# Shaping a minibinder for a Methylobacterium DUF3828 protein

Our target is a DUF3828 domain-containing protein from Methylobacterium, possibly just one domain of it. The site is made almost entirely of loops and mixes acidic side chains, exposed backbone and small hydrophobic patches.

Here is the target: MRRRLGLCLLVGASLLASAPAGAAETGSPADFLRALYAHYPLRSGKASPVTDQPKAWLAEPLLGLILRDQKTARDTGEIASLDFDPVCACQDDAGLKGVGITVQGEEAAQAKATVKFRLGGAVAVRYDLVKTDAGWRVADIHTKDVPSLAALLKDAQK

And here is our starting minibinder, 77 residues long: MSLEEAVRLLKVPFEVSEEFRRLLRPVLFYFFLIVEGRDTGEVRRRFREELRAFKERFPYGYRRAMRFMRRYVRARR

A model of the two together, with the target as the first chain:
């Protein structure tokens, strides 16, 4: 009499263990901004990612303007023109919470998005994003008090 | 000077915490003592200590405060 072999449930280990389809798109503008805001709240005294690692987060025109602002400050001993963290629109990011990301428009190499969060009150930061060979990058940042960060830095450098 | 006055002098357009105000106020207090002629070794030591504490906690606030103080001195007294 042959013994019956036990049923093994085949649970294939899928190499498609990527994020669920309903979560976030890999390499999307929203995923990029989510990764940016995952740094917040920053540790005490830590610089914004966009000024600490500008090449990892920025593209032109903002990348060159940030690097030039930093170089001018080093070379002259002057205080850098950028004196706030543009990601949080703040000088104190403690208590930043409730991050929400909305992509208003996306083309193959460009996107516009808004990030909203609470930091004391409601804050909205608008992003011009470009897709490079290395992924999405921030080309400009817009807030209520700073309509274009690129324009602000360009004016300070004249 | 009050905590609110200190933030107003820097023209900070963003909301800031009570800790920010508490650390900024002594920086400006000792700065004004120095520029108004109360520039003693003890006042300078306290100014440097408070400035360092502010810089370590709020590096962007530090940049704004330094720009204000340098501009104030250049405008002469």
């Amino acid at each position: 009499m042959r013994r019956r072999l036990g049923l093994c449930l085949l649970v294939g280990a899928s190499l498609l263990a990527s994020a669920p389809a309903g979560a976030a798109e890999t390499g999307s503008p929203a995923d990029f901004l989510r990764a940016l805001y995952a740094h917040y709240p920053l540790r005490s005294g830590k610089a914004s990612p966009v000024t600490d690692q500008p090449k990892a987060w920025l593209a032109e025109p903002l990348l060159g303007l940030i690097l030039r602002d930093q170089k001018t400050a080093r070379d002259t001993g002057e205080i850098a023109s950028l004196d706030f963290d543009p990601v949080c629109a703040c000088q104190d990011d403690a208590g930043l919470k409730g991050v929400g990301i909305t992509v208003q428009g996306e083309e193959a190499a460009q996107a516009k998005a808004t990030v909203k969060f609470r930091l004391g009150g409601a804050v909205a930061v608008r992003y011009d994003l470009v897709k490079t060979d290395a992924g999405w990058r921030v080309a400009d940042i817009h807030t209520k008090d700073v309509p274009s960060l690129a324009a602000l830095l360009k004016d300070a450098q004249k | 000077m009050s905590l609110e006055e200190a933030v107003r002098l820097l023209k900070v357009p963003f909301e800031v915490s009570e800790e920010f105000r508490r650390l900024l106020r002594p920086v400006l207090f000792y700065f004004f003592l120095i520029v108004e002629g109360r520039d003693t070794g003890e006042v300078r030591r306290r100014f440097r200590e408070e400035l360092r504490a502010f810089k370590e906690r709020f590096p962007y606030g530090y940049r704004r405060a330094m720009r204000f103080m340098r501009r104030y001195v250049r405008a002469r007294r």

Every structure and every change in binding we will look at comes from computation, and none from measurement.

At the outset, the binder touches the target mainly through a loop following its first helix and through its fourth helix. We compare each variant with the running best, beginning with this design.

## Phe32Leu

Introduced into the running best, Phe32Leu produces no net change in predicted binding. The position is in the binder's second helix, and neither the aromatic ring nor the smaller leucine keeps in touch with the target. A few contacts shift elsewhere, apparently to little effect. We keep phenylalanine.

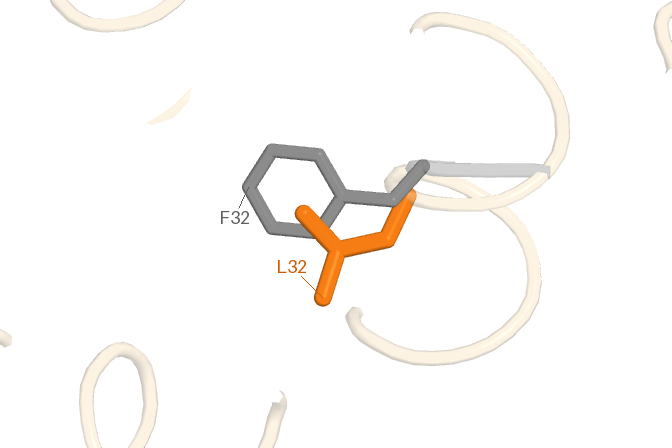
Phe32Leu has no target residue near enough to draw; in these close-ups the old side chain is gray, the new one orange and the target's residues blue. In every panel, a dashed line is a polar contact in that particular model; a bond that most other predictions lack is treated as absent in the text.

## Arg38Glu, Arg57Ala and Arg67Lys

There is reason to expect that Arg38Glu, Arg57Ala and Arg67Lys together make binding stronger. Loop position 38 has no lasting target contact either way. In the third helix, Arg57 only grazes the target, whereas Ala57 forms a backbone-to-backbone hydrogen bond with its Gly45.

In the fourth helix, Lys67 keeps arginine's salt bridge to the target's Asp83, rests against Ile79 and Ser81, and hydrogen-bonds to the backbone of Ala80 and Ser81. An ammonium group suits such a cluster of oxygens, but we cannot credit any one swap. All three go forward in the new running best.

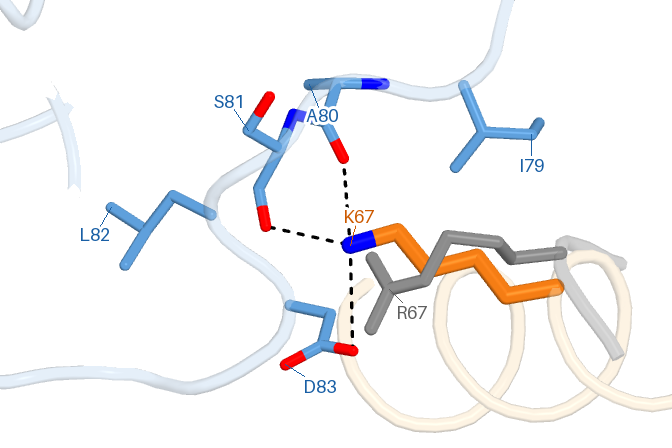
Arg67Lys is shown with the target's Ile79, Ala80, Ser81, Leu82 and Asp83.

## Phe14Tyr

In the Phe14Tyr variant, predicted recognition of the target is far poorer than in the running best. Phe14 reaches from the binder's loop to the target's Phe84, Ala89, Cys90 and Gln91. Tyrosine adds just a hydroxyl, yet the complex can no longer be modelled with confidence. Perhaps this largely nonpolar patch cannot accommodate a polar tip. Phe14 stays.

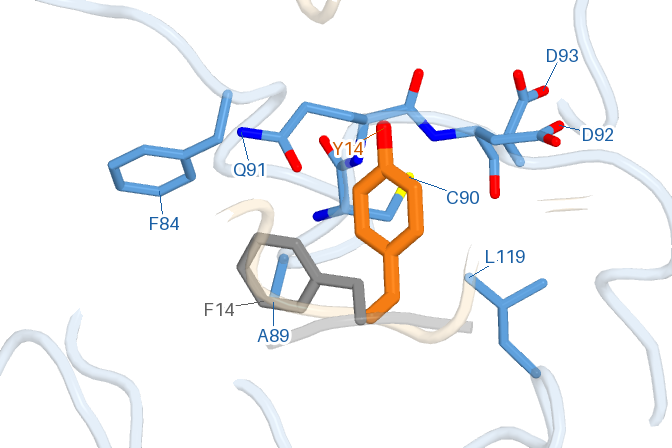
Phe14Tyr, laid onto the earlier design's pose, is shown near the target's Phe84, Ala89, Cys90, Gln91 and Leu119.

## Glu56Tyr

Introduced into the running best, Glu56Tyr leaves predicted binding about where it was. Glu56, in the third helix, only brushes the target's Gly45. Tyrosine lies against Ser44 and Gly45 and makes a backbone-to-backbone hydrogen bond with Gly45. Meanwhile, the binder's Pro59 and Lys67 give up some packing and its Phe20 gains some, so these changes may simply cancel. We keep glutamate.

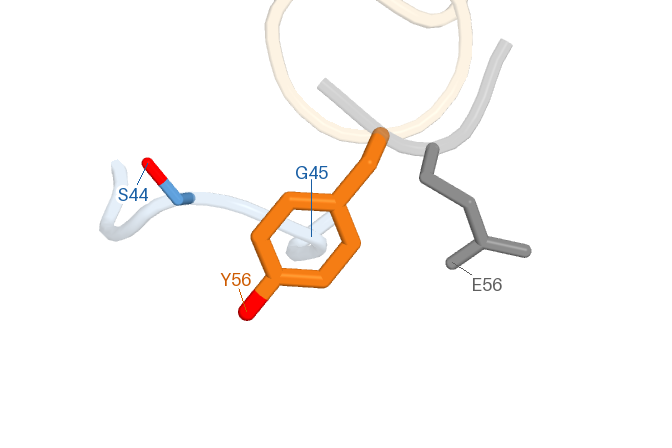
Glu56Tyr is shown beside the target's Ser44 and Gly45.

## Tyr60Lys, Arg64Ser and Arg70Tyr

There is reason to expect that Tyr60Lys, Arg64Ser and Arg70Tyr together make binding much weaker. All three sit in the fourth helix. Tyr60 hydrogen-bonds to the target's Thr51 and Ser48 backbone, and lies across Asp83, Phe84, Asp85 and Gln91. Arg64 forms a salt bridge with Asp83, and Arg70 with Glu78.

The variant has no reliable placement on the target. Removing a broad ring and two salt bridges could well explain that, though we cannot divide the blame. None of these swaps is kept.

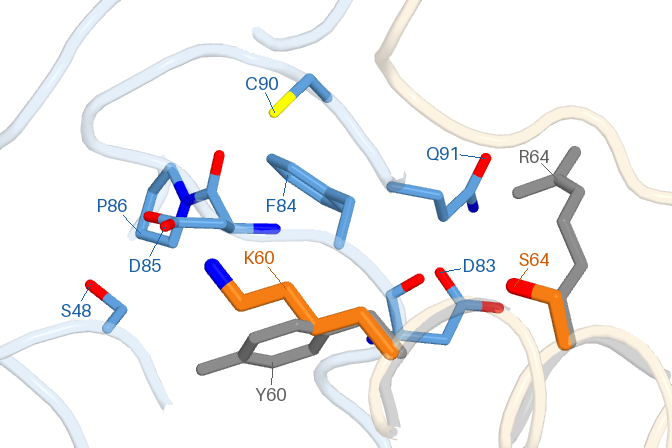
Tyr60Lys and Arg64Ser, laid onto the earlier design's pose, are shown with the target's Ser48, Asp83, Phe84, Asp85 and Gln91.

## Val12Gln

In the Val12Gln variant, predicted recognition of the target is greatly improved over the running best. The residue's own contacts do not tell us why: valine, in the binder's loop, skims the target's Gln91, and glutamine holds no persistent contact.

So look at its neighbors. The binder's Lys11 backbone now hydrogen-bonds to Gln91, Pro13 meets Asp145, and Phe20 rests on Gln91, although Tyr60 and Lys67 lose some packing. Replacing a branched hydrophobic residue with a flexible polar one may let the loop settle more favorably. This becomes the running best.

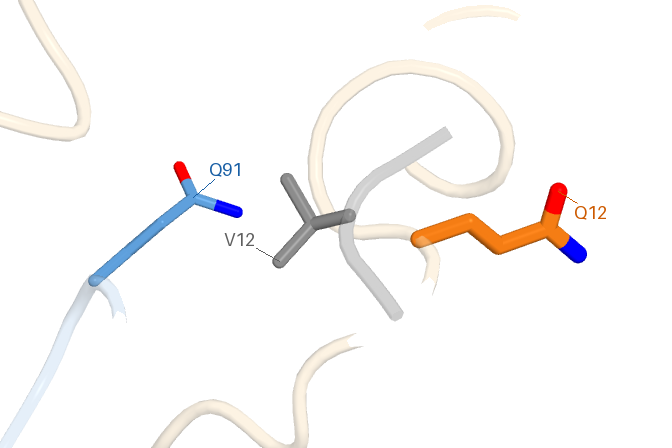
Val12Gln is shown near the target's Gln91.

## Phe58Ile

Introduced into the running best, Phe58Ile produces a large predicted loss in binding. Phe58, in the loop just before the fourth helix, rests against the target's Asp92. Isoleucine hardly reaches Gln91 or Asp92, and contacts gained by the binder's Ala57 and Tyr60 do not compensate. The shorter, branched side chain probably cannot fill the ring's space. We keep Phe58.

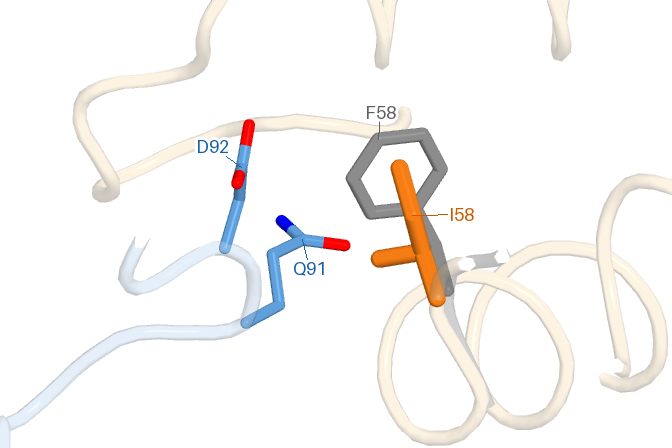
Phe58Ile is shown with the target's Gln91 and Asp92.

## Glu56Met

There is reason to expect that Glu56Met makes binding neither stronger nor weaker. In the current running best, Glu56 makes a backbone-to-backbone hydrogen bond with the target's Gly45, which methionine merely grazes. With acidic, aromatic and flexible nonpolar residues faring alike, this position seems tolerant. Glutamate stays.

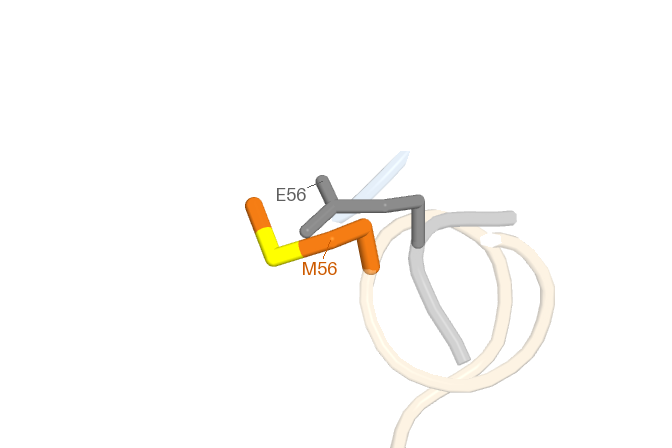
Glu56Met is shown with no target residue close enough to draw.

## Leu10Ser, Arg64His and Lys67Tyr

In the variant combining Leu10Ser, Arg64His and Lys67Tyr, predicted recognition is far poorer than in the running best. Leu10, in the first helix, hydrogen-bonds through its backbone to the target's Gln91, while Arg64 and Lys67 both form salt bridges with Asp83.

No trustworthy complex emerges. Histidine is mostly uncharged at neutral pH and tyrosine is neutral, so Asp83 would lose both partners. That is a plausible cause, but losing leucine's bulk could also unsettle the binder. We drop all three.

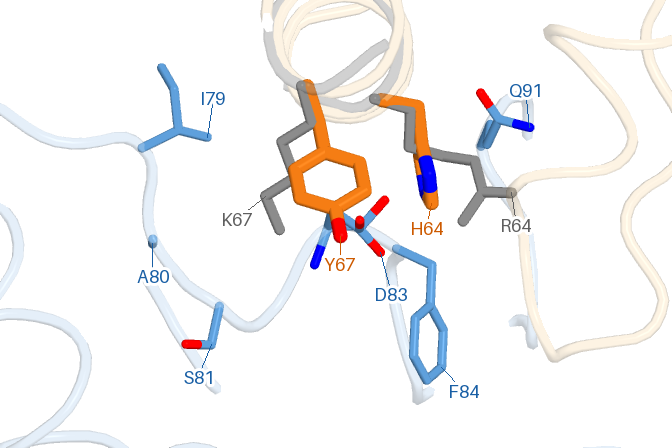
Lys67Tyr and Arg64His, laid onto the earlier design's pose, are shown with the target's Ile79, Ala80, Ser81, Asp83 and Gln91.

## Phe14Arg, Phe58Tyr and Arg63Lys

Introduced together into the running best, Phe14Arg, Phe58Tyr and Arg63Lys produce a steep predicted loss in binding. Arg14 touches the target's Cys90 and Val123, giving up phenylalanine's contacts with Phe84, Ala89 and Gln91. Tyr58 still rests on Asp92. In the fourth helix, Lys63 stays against Ile79 and Asp83 but lacks arginine's hydrogen bond to the Leu82 backbone.

A charge on the nonpolar patch is a natural suspect, given the tyrosine result at position 14, but this variant does not isolate it. The running best is unchanged.

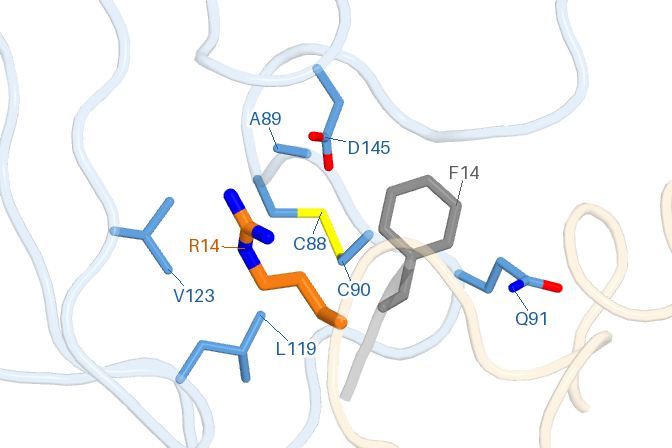
Phe14Arg is shown among the target's Ala89, Cys90, Gln91, Leu119 and Val123.

## Arg64Pro

There is reason to expect that Arg64Pro makes binding much weaker. Arg64 lies against the target's Asp83 and Gln91 and pairs its charge with Asp83. With proline, the binder's placement becomes uncertain. All three replacements so far would forfeit that salt bridge, but proline also tends to break helices, so charge may be only part of the story. Arg64 stays.

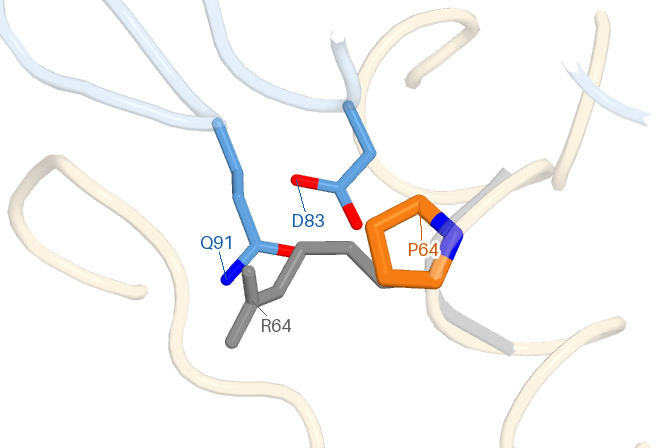
Arg64Pro, laid onto the earlier design's pose, is shown with the target's Asp83 and Gln91.

## Glu15Met, Ala57Leu and Lys67Leu

In the variant combining Glu15Met, Ala57Leu and Lys67Leu, predicted recognition is far poorer than in the running best. Glu15, in the binder's loop, touches the target's Gly120, and Ala57 sits lightly by Ser44 and Gly45. Lys67 engages Asp83 and the backbone of Ala80 and Ser81.

The variant yields no dependable bound structure. Leucine at 67 can supply neither the charge nor the side-chain hydrogen bonds, which may matter, though the other swaps could contribute. None goes forward.

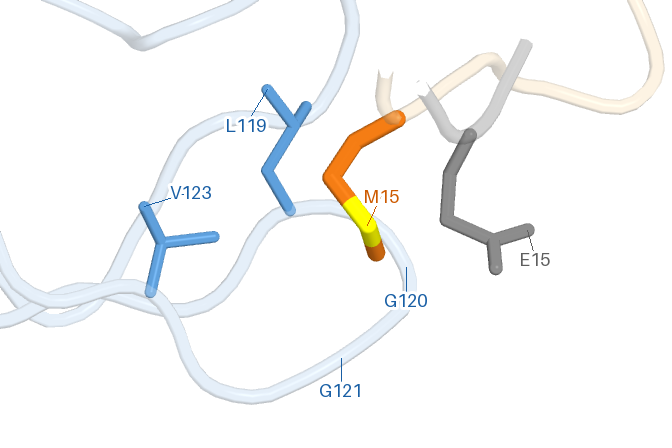
Glu15Met is shown near the target's Leu119, Gly120, Gly121 and Val123.

## Tyr60Trp

Introduced into the running best, Tyr60Trp produces a predicted gain in binding. Tyrosine's hydrogen bonds to the target's Thr51 and Ser48 backbone give way to one with the Ala47 backbone. Tryptophan keeps the packing against Asp83, Phe84 and Asp85 and extends it to Ala47, Thr51, Leu82 and Gln91. The binder's Pro59 now meets Ala47 too.

The larger ring seems to cover this surface more fully while still donating a hydrogen bond. This is our new running best.

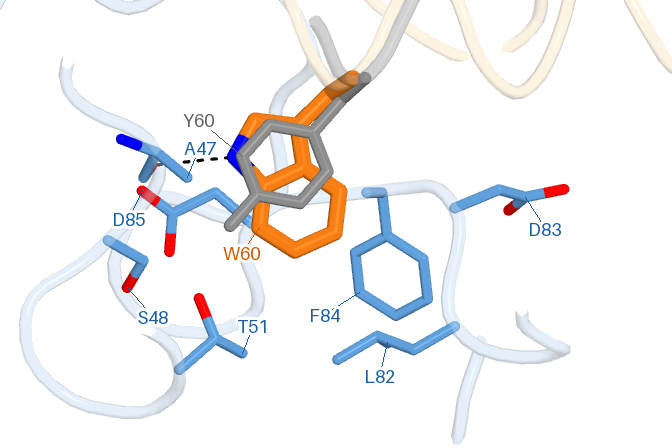
Tyr60Trp is shown with the target's Ala47, Ser48, Thr51, Leu82, Asp83, Phe84 and Asp85.

## Phe14Glu

There is reason to expect that Phe14Glu makes binding much weaker. It trades the ring lying against the target's Phe84, Ala89, Cys90 and Gln91 for a carboxylate, and no convincing complex results. Tyrosine, arginine and glutamate all bring a polar group here, and all appear in losing variants, suggesting that this patch prefers a nonpolar partner. We keep Phe14.

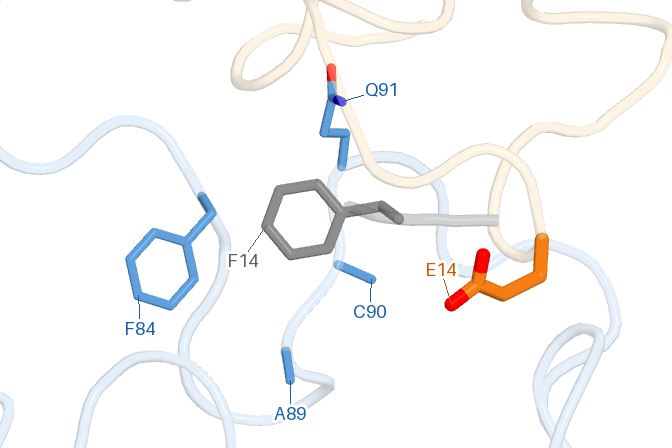
Phe14Glu, laid onto the earlier design's pose, is shown with the target's Phe84, Ala89, Cys90 and Gln91.

## Phe20Leu

In the Phe20Leu variant, predicted recognition of the target is far poorer than in the running best. Phe20, in the second helix, rests on the target's Gln91 and Asp92, and with leucine the binder cannot be placed reliably. Hydrophobicity alone seems insufficient: the flat ring may be needed to meet these residues or to support the binder's own loop. Phe20 stays.

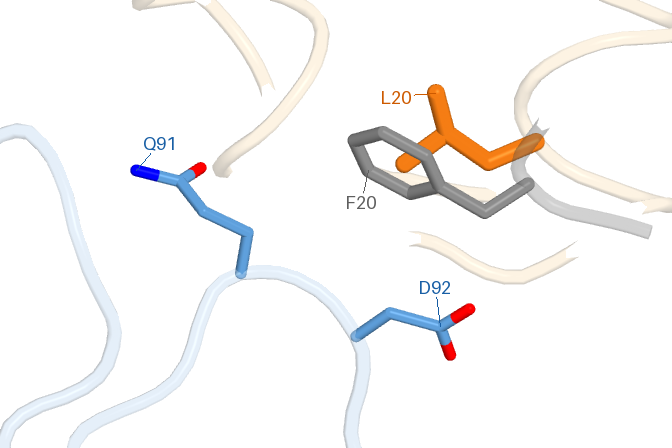
Phe20Leu is shown with the target's Gln91 and Asp92.

## Val16Leu

Introduced into the running best, Val16Leu produces a large predicted loss in binding. Val16, in the binder's loop, sits against the target's Asp92, whereas leucine only skims Gln91 and Asp92. The hydrogen bonds from the binder's Lys11 to Gln91 and from Trp60 to Ala47 also disappear, as does Pro59's contact with Ala47. The longer side chain may nudge the whole binder out of position. We keep valine.

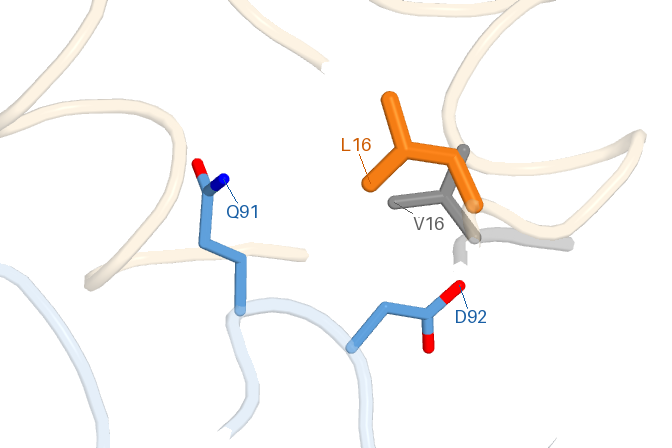
Val16Leu is shown with the target's Gln91 and Asp92.

## What this target wants from a binder

The best design overall carries Val12Gln, Arg38Glu, Arg57Ala, Tyr60Trp and Arg67Lys. It is predicted to bind far better than the starting design, with a confidently modelled interface.

Here is its sequence: MSLEEAVRLLKQPFEVSEEFRRLLRPVLFYFFLIVEGEDTGEVRRRFREELRAFKEAFPWGYRRAMKFMRRYVRARR

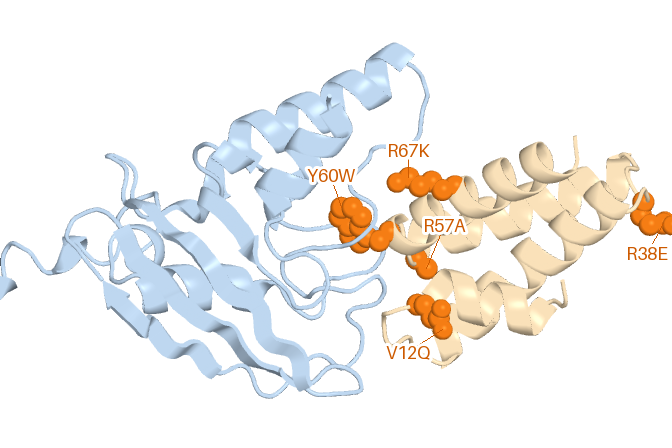
The final complex is shown with the target in pale blue, the binder in pale orange and the side chains that differ from the start as orange spheres.

The predictions favor a fourth helix with a large aromatic at position 60, tryptophan over tyrosine, followed by positive side chains facing the target's acidic loop. Arg64 and Lys67 pair with Asp83, Arg70 pairs with Glu78, and Arg63 and Lys67 hydrogen-bond to exposed backbone. The evidence for those charges comes mostly from combined swaps.

They also favor phenylalanine at binder position 14, against the target's Phe84, Ala89 and Cys90. Around the target's Gln91 and Asp92, they favor rings at 20 and 58 and a compact valine at 16, alongside hydrogen bonds from Ser17 and the backbone of Leu10 and Lys11. Glutamine is preferred to valine at 12, apparently for indirect reasons, while 32 and 56 tolerate the swaps tried.

Finally, they argue against polar groups at 14, smaller aliphatic residues at 20 or 58, extra length at 16, proline at 64, and leaving the target's Asp83 without its positive partners.